A minibinder against an IS110 family transposase

The target was an IS110 family transposase from Pseudomonadota.

Target sequence: MIGTLEEQIAGFRINALSIINRNQELREIFALITSMKGIAEASAIQLLGELLTMPDDLTIKQWVAYAGLDPRHFESGGSVVKQTRISKAGNRYIRQALYMPALVASRSEPHVAAYYKHLQEKRGLLKIQALCAVMRKILHAIYGMLRSKQPFDGRMFFRMETT

Starting binder sequence: SPFSEEELEFQVEILMDLLELMEYHGLDDEDFEKILARHFPDLEFLREVIKVLKRARREVKDPEEAKIISRVIRIIKSFLRKNGFDADDDDDD

Folding the sequences together gives this model.
Amino acid sequence: MIGTLEEQIAGFRINALSIINRNQELREIFALITSMKGIAEASAIQLLGELLTMPDDLTIKQWVAYAGLDPRHFESGGSVVKQTRISKAGNRYIRQALYMPALVASRSEPHVAAYYKHLQEKRGLLKIQALCAVMRKILHAIYGMLRSKQPFDGRMFFRMETT
Amino acid sequence: SPFSEEELEFQVEILMDLLELMEYHGLDDEDFEKILARHFPDLEFLREVIKVLKRARREVKDPEEAKIISRVIRIIKSFLRKNGFDADDDDDD
């Protein structure tokens, strides 16, 4: 009786990976996305699906705005109203795809962890604000990797002090 | 198969922060369950996570943190029941 959902979830993941592996462009995009420690297969599959449904001529600023992660929008409004609570399906799904990567990478990827710590200790951000900033920067990193065709480079993400 | 206490505690911290982050963005229990389905396919592991969460709830002093822990437990129990997996403990929050 147990494991029926586990079998269905594994089957969906195997099917998605099969589709990705049969397409060279998708394989390359998937490899770029998973090159960042903290982005597991489940997150990468979801990110790939969400990013491929976006118009392919969007700028990084438009990606961030579409995801509802644009901090300037909140600041210029002067209020803490969730700026767009816009009901466009893409906005919430892109954020959902970034939650786990941001949470995991902030603990497990040295450069992301350093950025997260820097935001809180040097810039005084609350934990939630810092996590949202990490989500934005991961989205920037993905955008850059897709354009450059280069895997994740933590030094490009955030320069750490030498220890 | 045995799950390390360190891994269970790590995942508990992830789930607590996930719930707070999703609340900040106005997302609900159903959205949390979707993330559970995507990232936590091992339902036996989730049962062990519940045990760690219950232990943590007994030890925390902050009533707001206790409420968050209780909500995570409730969502995981609901998720397990929906998938035919009997939750280890049925006590109410």

All structures and effects on binding described here were predicted by computation, not measured in a laboratory.

Given R38→W, in the binder's second helix, the model expected improved binding. Arginine had touched and hydrogen-bonded to target Q46. Tryptophan lay against target I9, F12, R13, A42, I45 and Q46 and made backbone hydrogen bonds involving R13 and A42. Its broad ring probably suited this partly nonpolar patch better than a charged chain. The variant became the baseline.

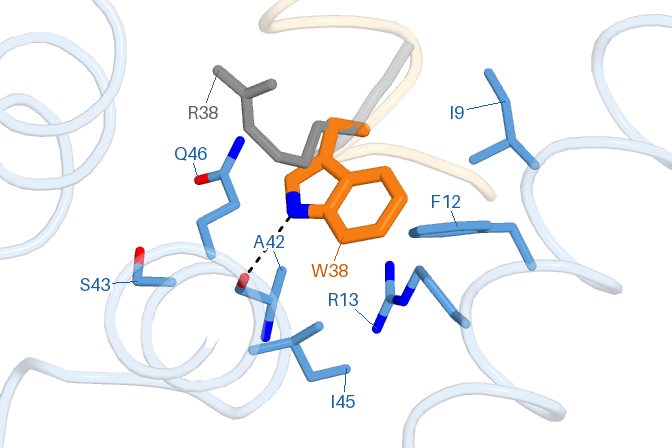
R38→W beside target I9, F12, R13, A42 and Q46, with the old side chain gray, the new one orange and target residues blue. Each close-up shows one of several predicted models, with close polar atoms joined by dashes; the text goes by what most predictions agree on, which may be fewer bonds.

The variant combining E20→Y, L21→K and L43→M was predicted to bind far more weakly than the baseline. It could not be placed reliably on the target, so its contacts were unknown. In the baseline, first-helix E20 had formed a salt bridge with target K127, L21 had rested against target Y99, I128 and M135, and third-helix L43 had touched target E6. Putting a charge in the nonpolar site of L21 was one plausible cause.

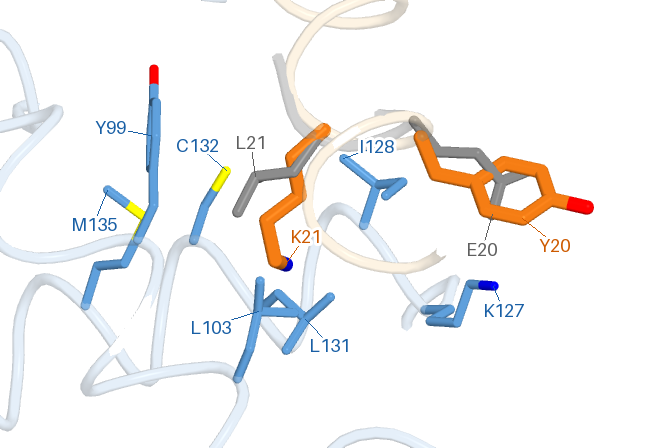
L21→K and E20→Y overlaid on the baseline pose, near target Y99, K127, I128 and M135.

Applied together, L21→R and W38→I were predicted to be highly detrimental. Again the model found no dependable binding arrangement. Arginine, like lysine, may have been ill suited to the hydrophobic surroundings of position 21, but the simultaneous loss of the tryptophan ring left the cause unresolved.

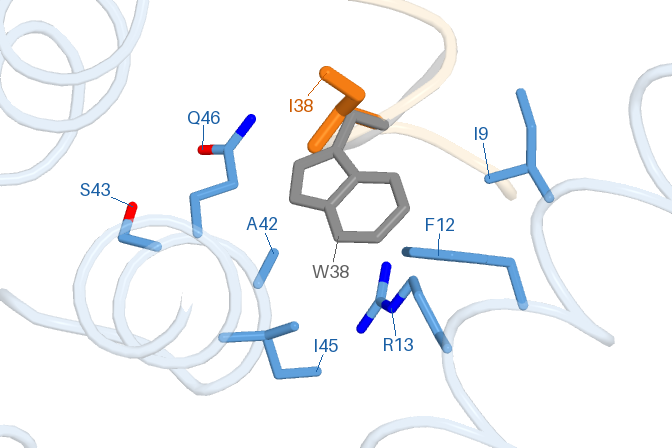
W38→I overlaid on the baseline pose, near target I9, F12, R13, A42 and Q46.

With A37→D in the second helix, expected binding was greatly diminished. Alanine had only grazed target I9, and aspartate only grazed I9 and R13. Such light contacts did not explain so large an effect, although a carboxylate beside an isoleucine may have been costly to strip of water.

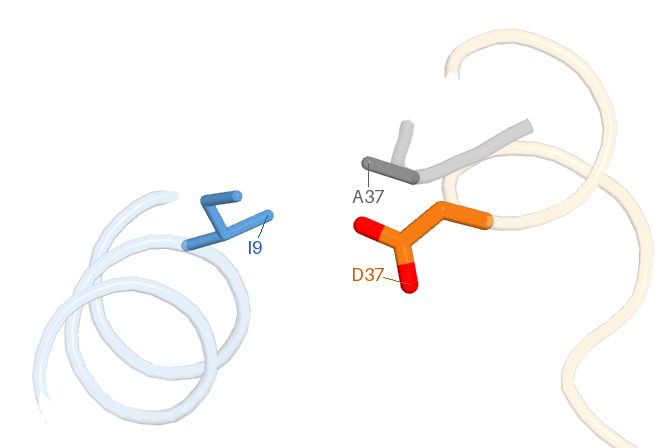
A37→D beside target I9.

Against the baseline, the variant with E13→Q, Y24→T and W38→M was modelled as a much weaker binder. Its position on the target was uncertain. The substitutions removed the charge that had paired with target R107, the first-helix ring that had covered target I128 and C132, and the tryptophan. Their separate costs could not be distinguished.

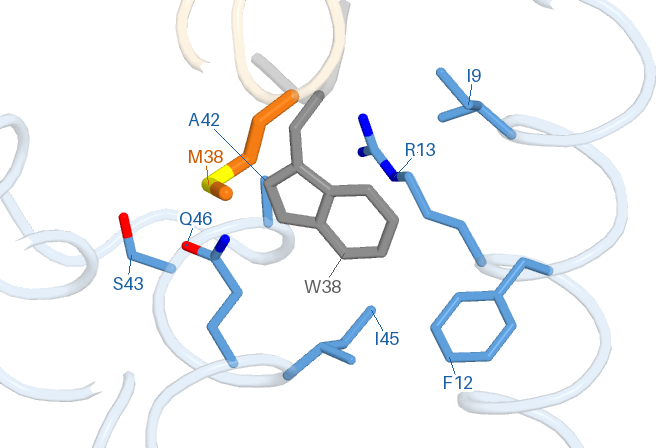
W38→M overlaid on the baseline pose, near target I9, F12, R13, A42 and Q46.

L21→I was predicted to be roughly neutral. Isoleucine kept the contacts with target Y99 and I128 and exchanged M135 for L131. The site apparently accepted either shape of aliphatic side chain. The baseline retained leucine.

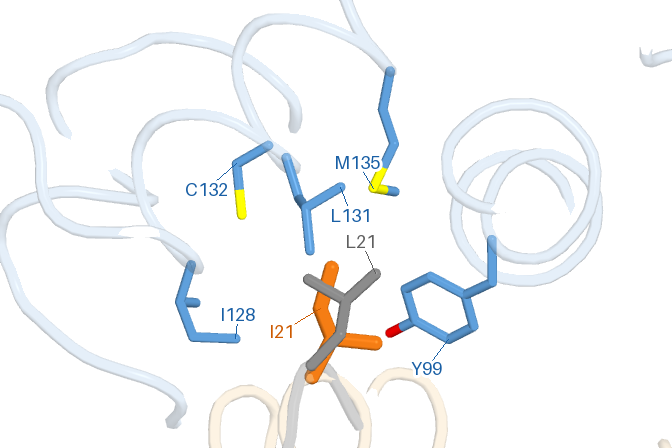
L21→I among target Y99, I128, L131 and M135.

Given F10→D and M22→Y, both in the first helix, the model expected much poorer binding. Phenylalanine had lain against target V104 and R107. Aspartate formed a salt bridge with R107 but left V104, while binder D17 lost its own bridge to that arginine. Tyrosine touched target Y99, as methionine had. Nonpolar contact may thus have been given up merely to relocate an ion pair.

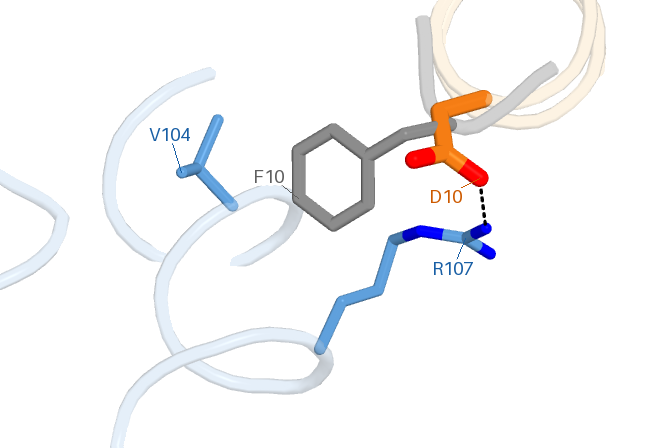
F10→D beside target V104 and R107.

The E20→F and Y24→S variant bound far more weakly than the baseline in the prediction. Position 20 traded its salt bridge with target K127 for contact with I128, while the small serine still reached target I128 but no longer C132. The new ring evidently did not make up for the combined loss of the ion pair and the tyrosine.

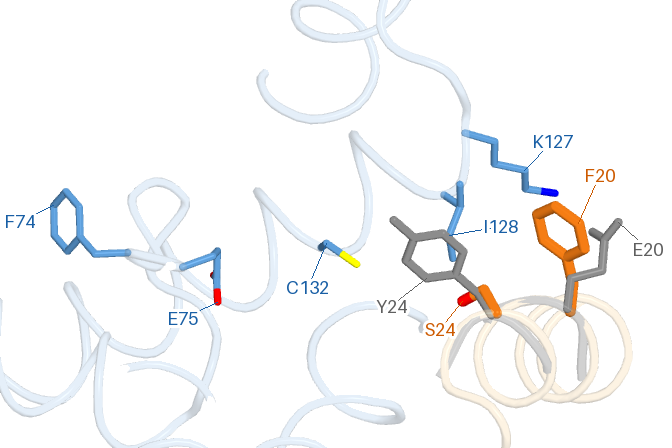
Y24→S and E20→F near target K127, I128 and C132.

On its own, L18→S was predicted to be severely detrimental. This first-helix leucine had fitted against target Y99 and L103, whereas serine merely brushed L103. Binder H25 also lost its hydrogen bond to Y99. A short polar side chain probably left a hydrophobic part of the interface unfilled.

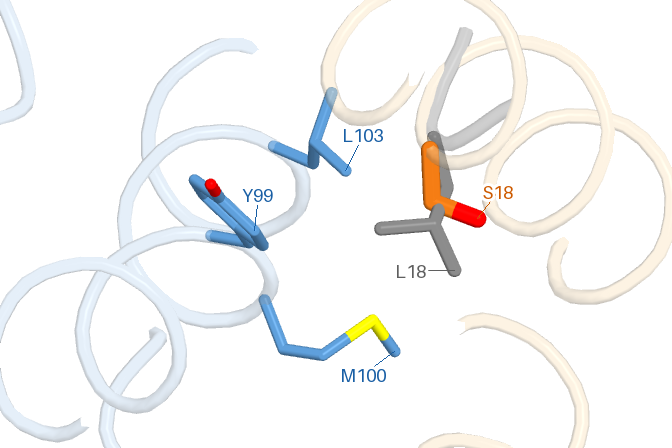
L18→S near target Y99, M100 and L103.

With E13→D and H25→F, the model expected stronger binding. The shorter aspartate gave up the salt bridge to target R107. At the end of the first helix, phenylalanine lost histidine's hydrogen bond to target Y99, but kept contact with R95 and Y99 and added F74, C132 and M135. This wider nonpolar contact was the likelier source of the gain, though neither substitution was tried alone. Both entered the baseline.

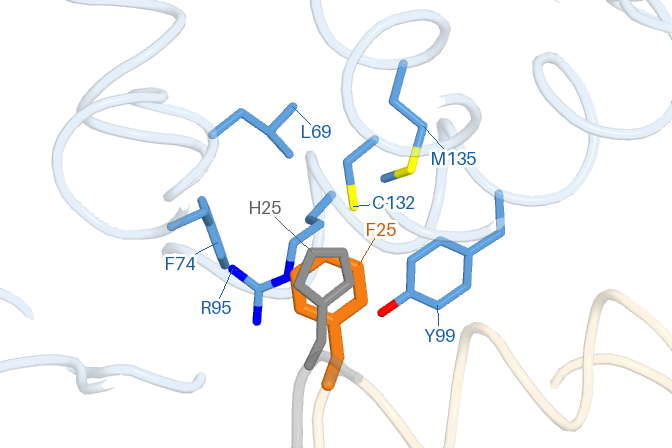
H25→F among target F74, R95, Y99, C132 and M135.

Compared with this baseline, the variant carrying F10→W, A37→V and W38→H was predicted to bind far less tightly. Tryptophan at position 10 preserved the contacts with target V104 and R107, and valine met target I9. Histidine, however, only skimmed target F12, R13 and A42, without the former backbone hydrogen bonds. That was the most visible loss, but not a proven cause.

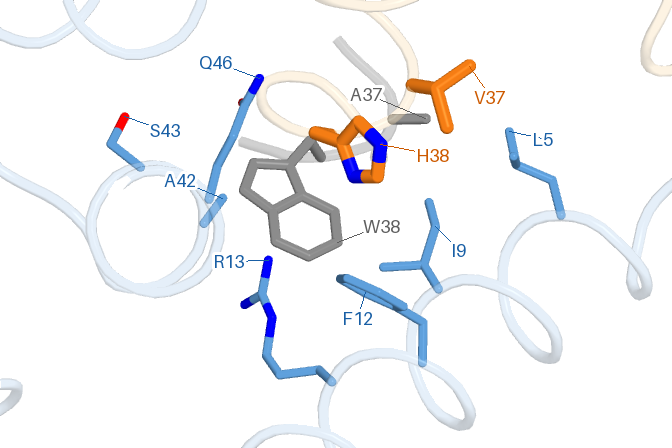
W38→H and A37→V near target I9, F12, R13 and A42.

Together, S4→P, I14→V and L27→D were predicted to be beneficial. Position 4 made no lasting target contact before or after. Valine kept isoleucine's contacts with target M100, L103 and R107 but not V104. In the loop after the first helix, leucine had leaned on target Q96 and Y99; aspartate hydrogen-bonded to both and formed a salt bridge with R95. Matching these polar groups plausibly helped, although its contribution was not isolated. All three substitutions were carried forward.

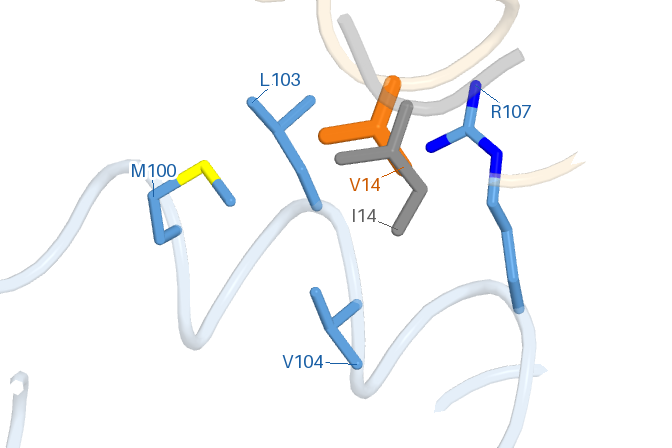
I14→V beside target M100, L103, V104 and R107.

Given D17→E, L18→Y and D27→M, expected binding fell sharply. Glutamate kept the salt bridge to target R107 and gained a hydrogen bond to Y116 and contact with L103 and L131, but lost the bridge to K127. Tyrosine added target M100 to leucine's contacts. Methionine touched target Q96 and Y99 without aspartate's hydrogen bonds or its bridge to R95. The lost polar pairings, or crowding by tyrosine, may have outweighed the additions.

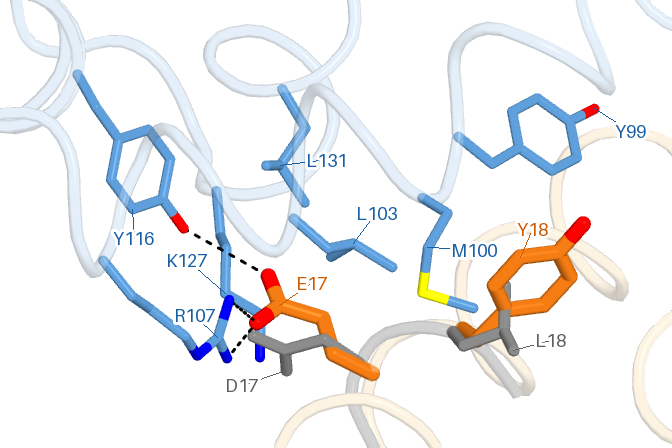
D17→E and L18→Y near target Y99, M100, L103, R107, Y116 and K127.

The D13→H and A37→L variant and the baseline were predicted to bind about equally. Histidine rested against target R107 in place of a backbone hydrogen bond, and leucine added target I9 to alanine's contact with L5. This suggested that the earlier trouble with aspartate at position 37 arose from charge rather than size. Neither substitution was kept.

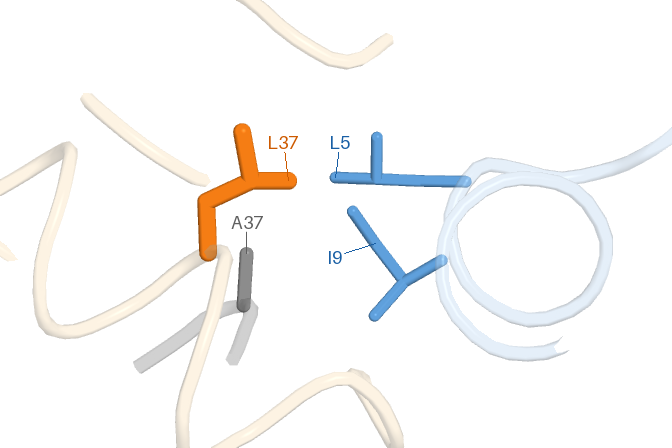
A37→L beside target L5 and I9.

Applied to the baseline, M22→V with W38→Q was predicted to be about neutral. Valine maintained the contact with target Y99. Glutamine gave up the ring's broad packing, yet kept the backbone hydrogen bond with target R13 and formed a hydrogen bond to Q46. Polar bonding may have compensated, so tryptophan did not appear indispensable. The baseline was unchanged.

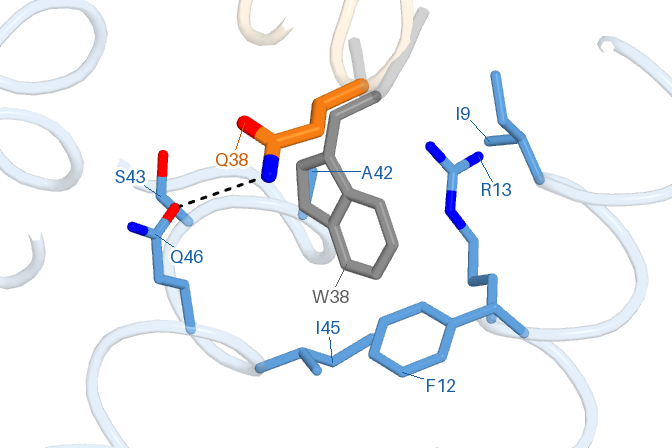
W38→Q near target I9, R13, A42 and Q46.

The best design overall carried S4→P, E13→D, I14→V, H25→F, L27→D and R38→W. It was predicted to bind far better than the starting binder, with a confidently modelled interface.

Final binder sequence: SPFPEEELEFQVDVLMDLLELMEYFGDDDEDFEKILAWHFPDLEFLREVIKVLKRARREVKDPEEAKIISRVIRIIKSFLRKNGFDADDDDDD

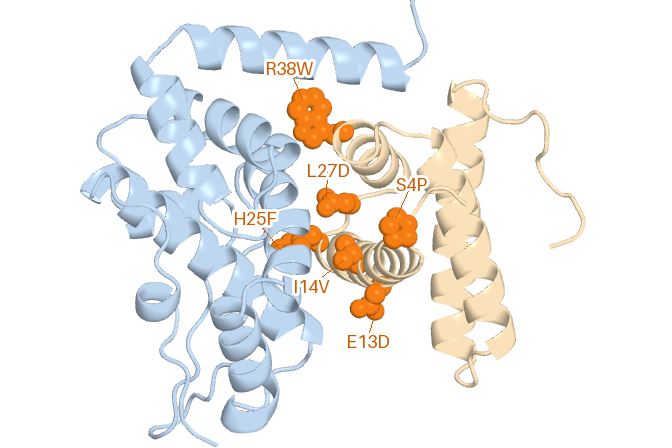
The final complex, with the target pale blue, the binder pale orange and side chains differing from the start as orange spheres.

For this target, the predictions favored a hydrophobic face on the binder's first helix, with F10, V14, L18, leucine or isoleucine at 21, Y24 and F25 covering the target surface around Y99, M100, L103, V104, I128, C132 and M135. Acidic binder residues bordered it, with D17 and E20 pairing with target R107 and K127, D27 with R95, and D31 with R92. On the second helix, position 38 favored tryptophan over arginine near target R13, A42 and Q46, and glutamine was tolerated alongside M22→V.

The clearest things to avoid were serine at binder position 18 and aspartate at 37, each sharply unfavorable in the predictions on its own. Combined substitutions also argued, less directly, against positive charge at 21, loss of the rings at 10 and 24, and removal of the acids at 20 and 27.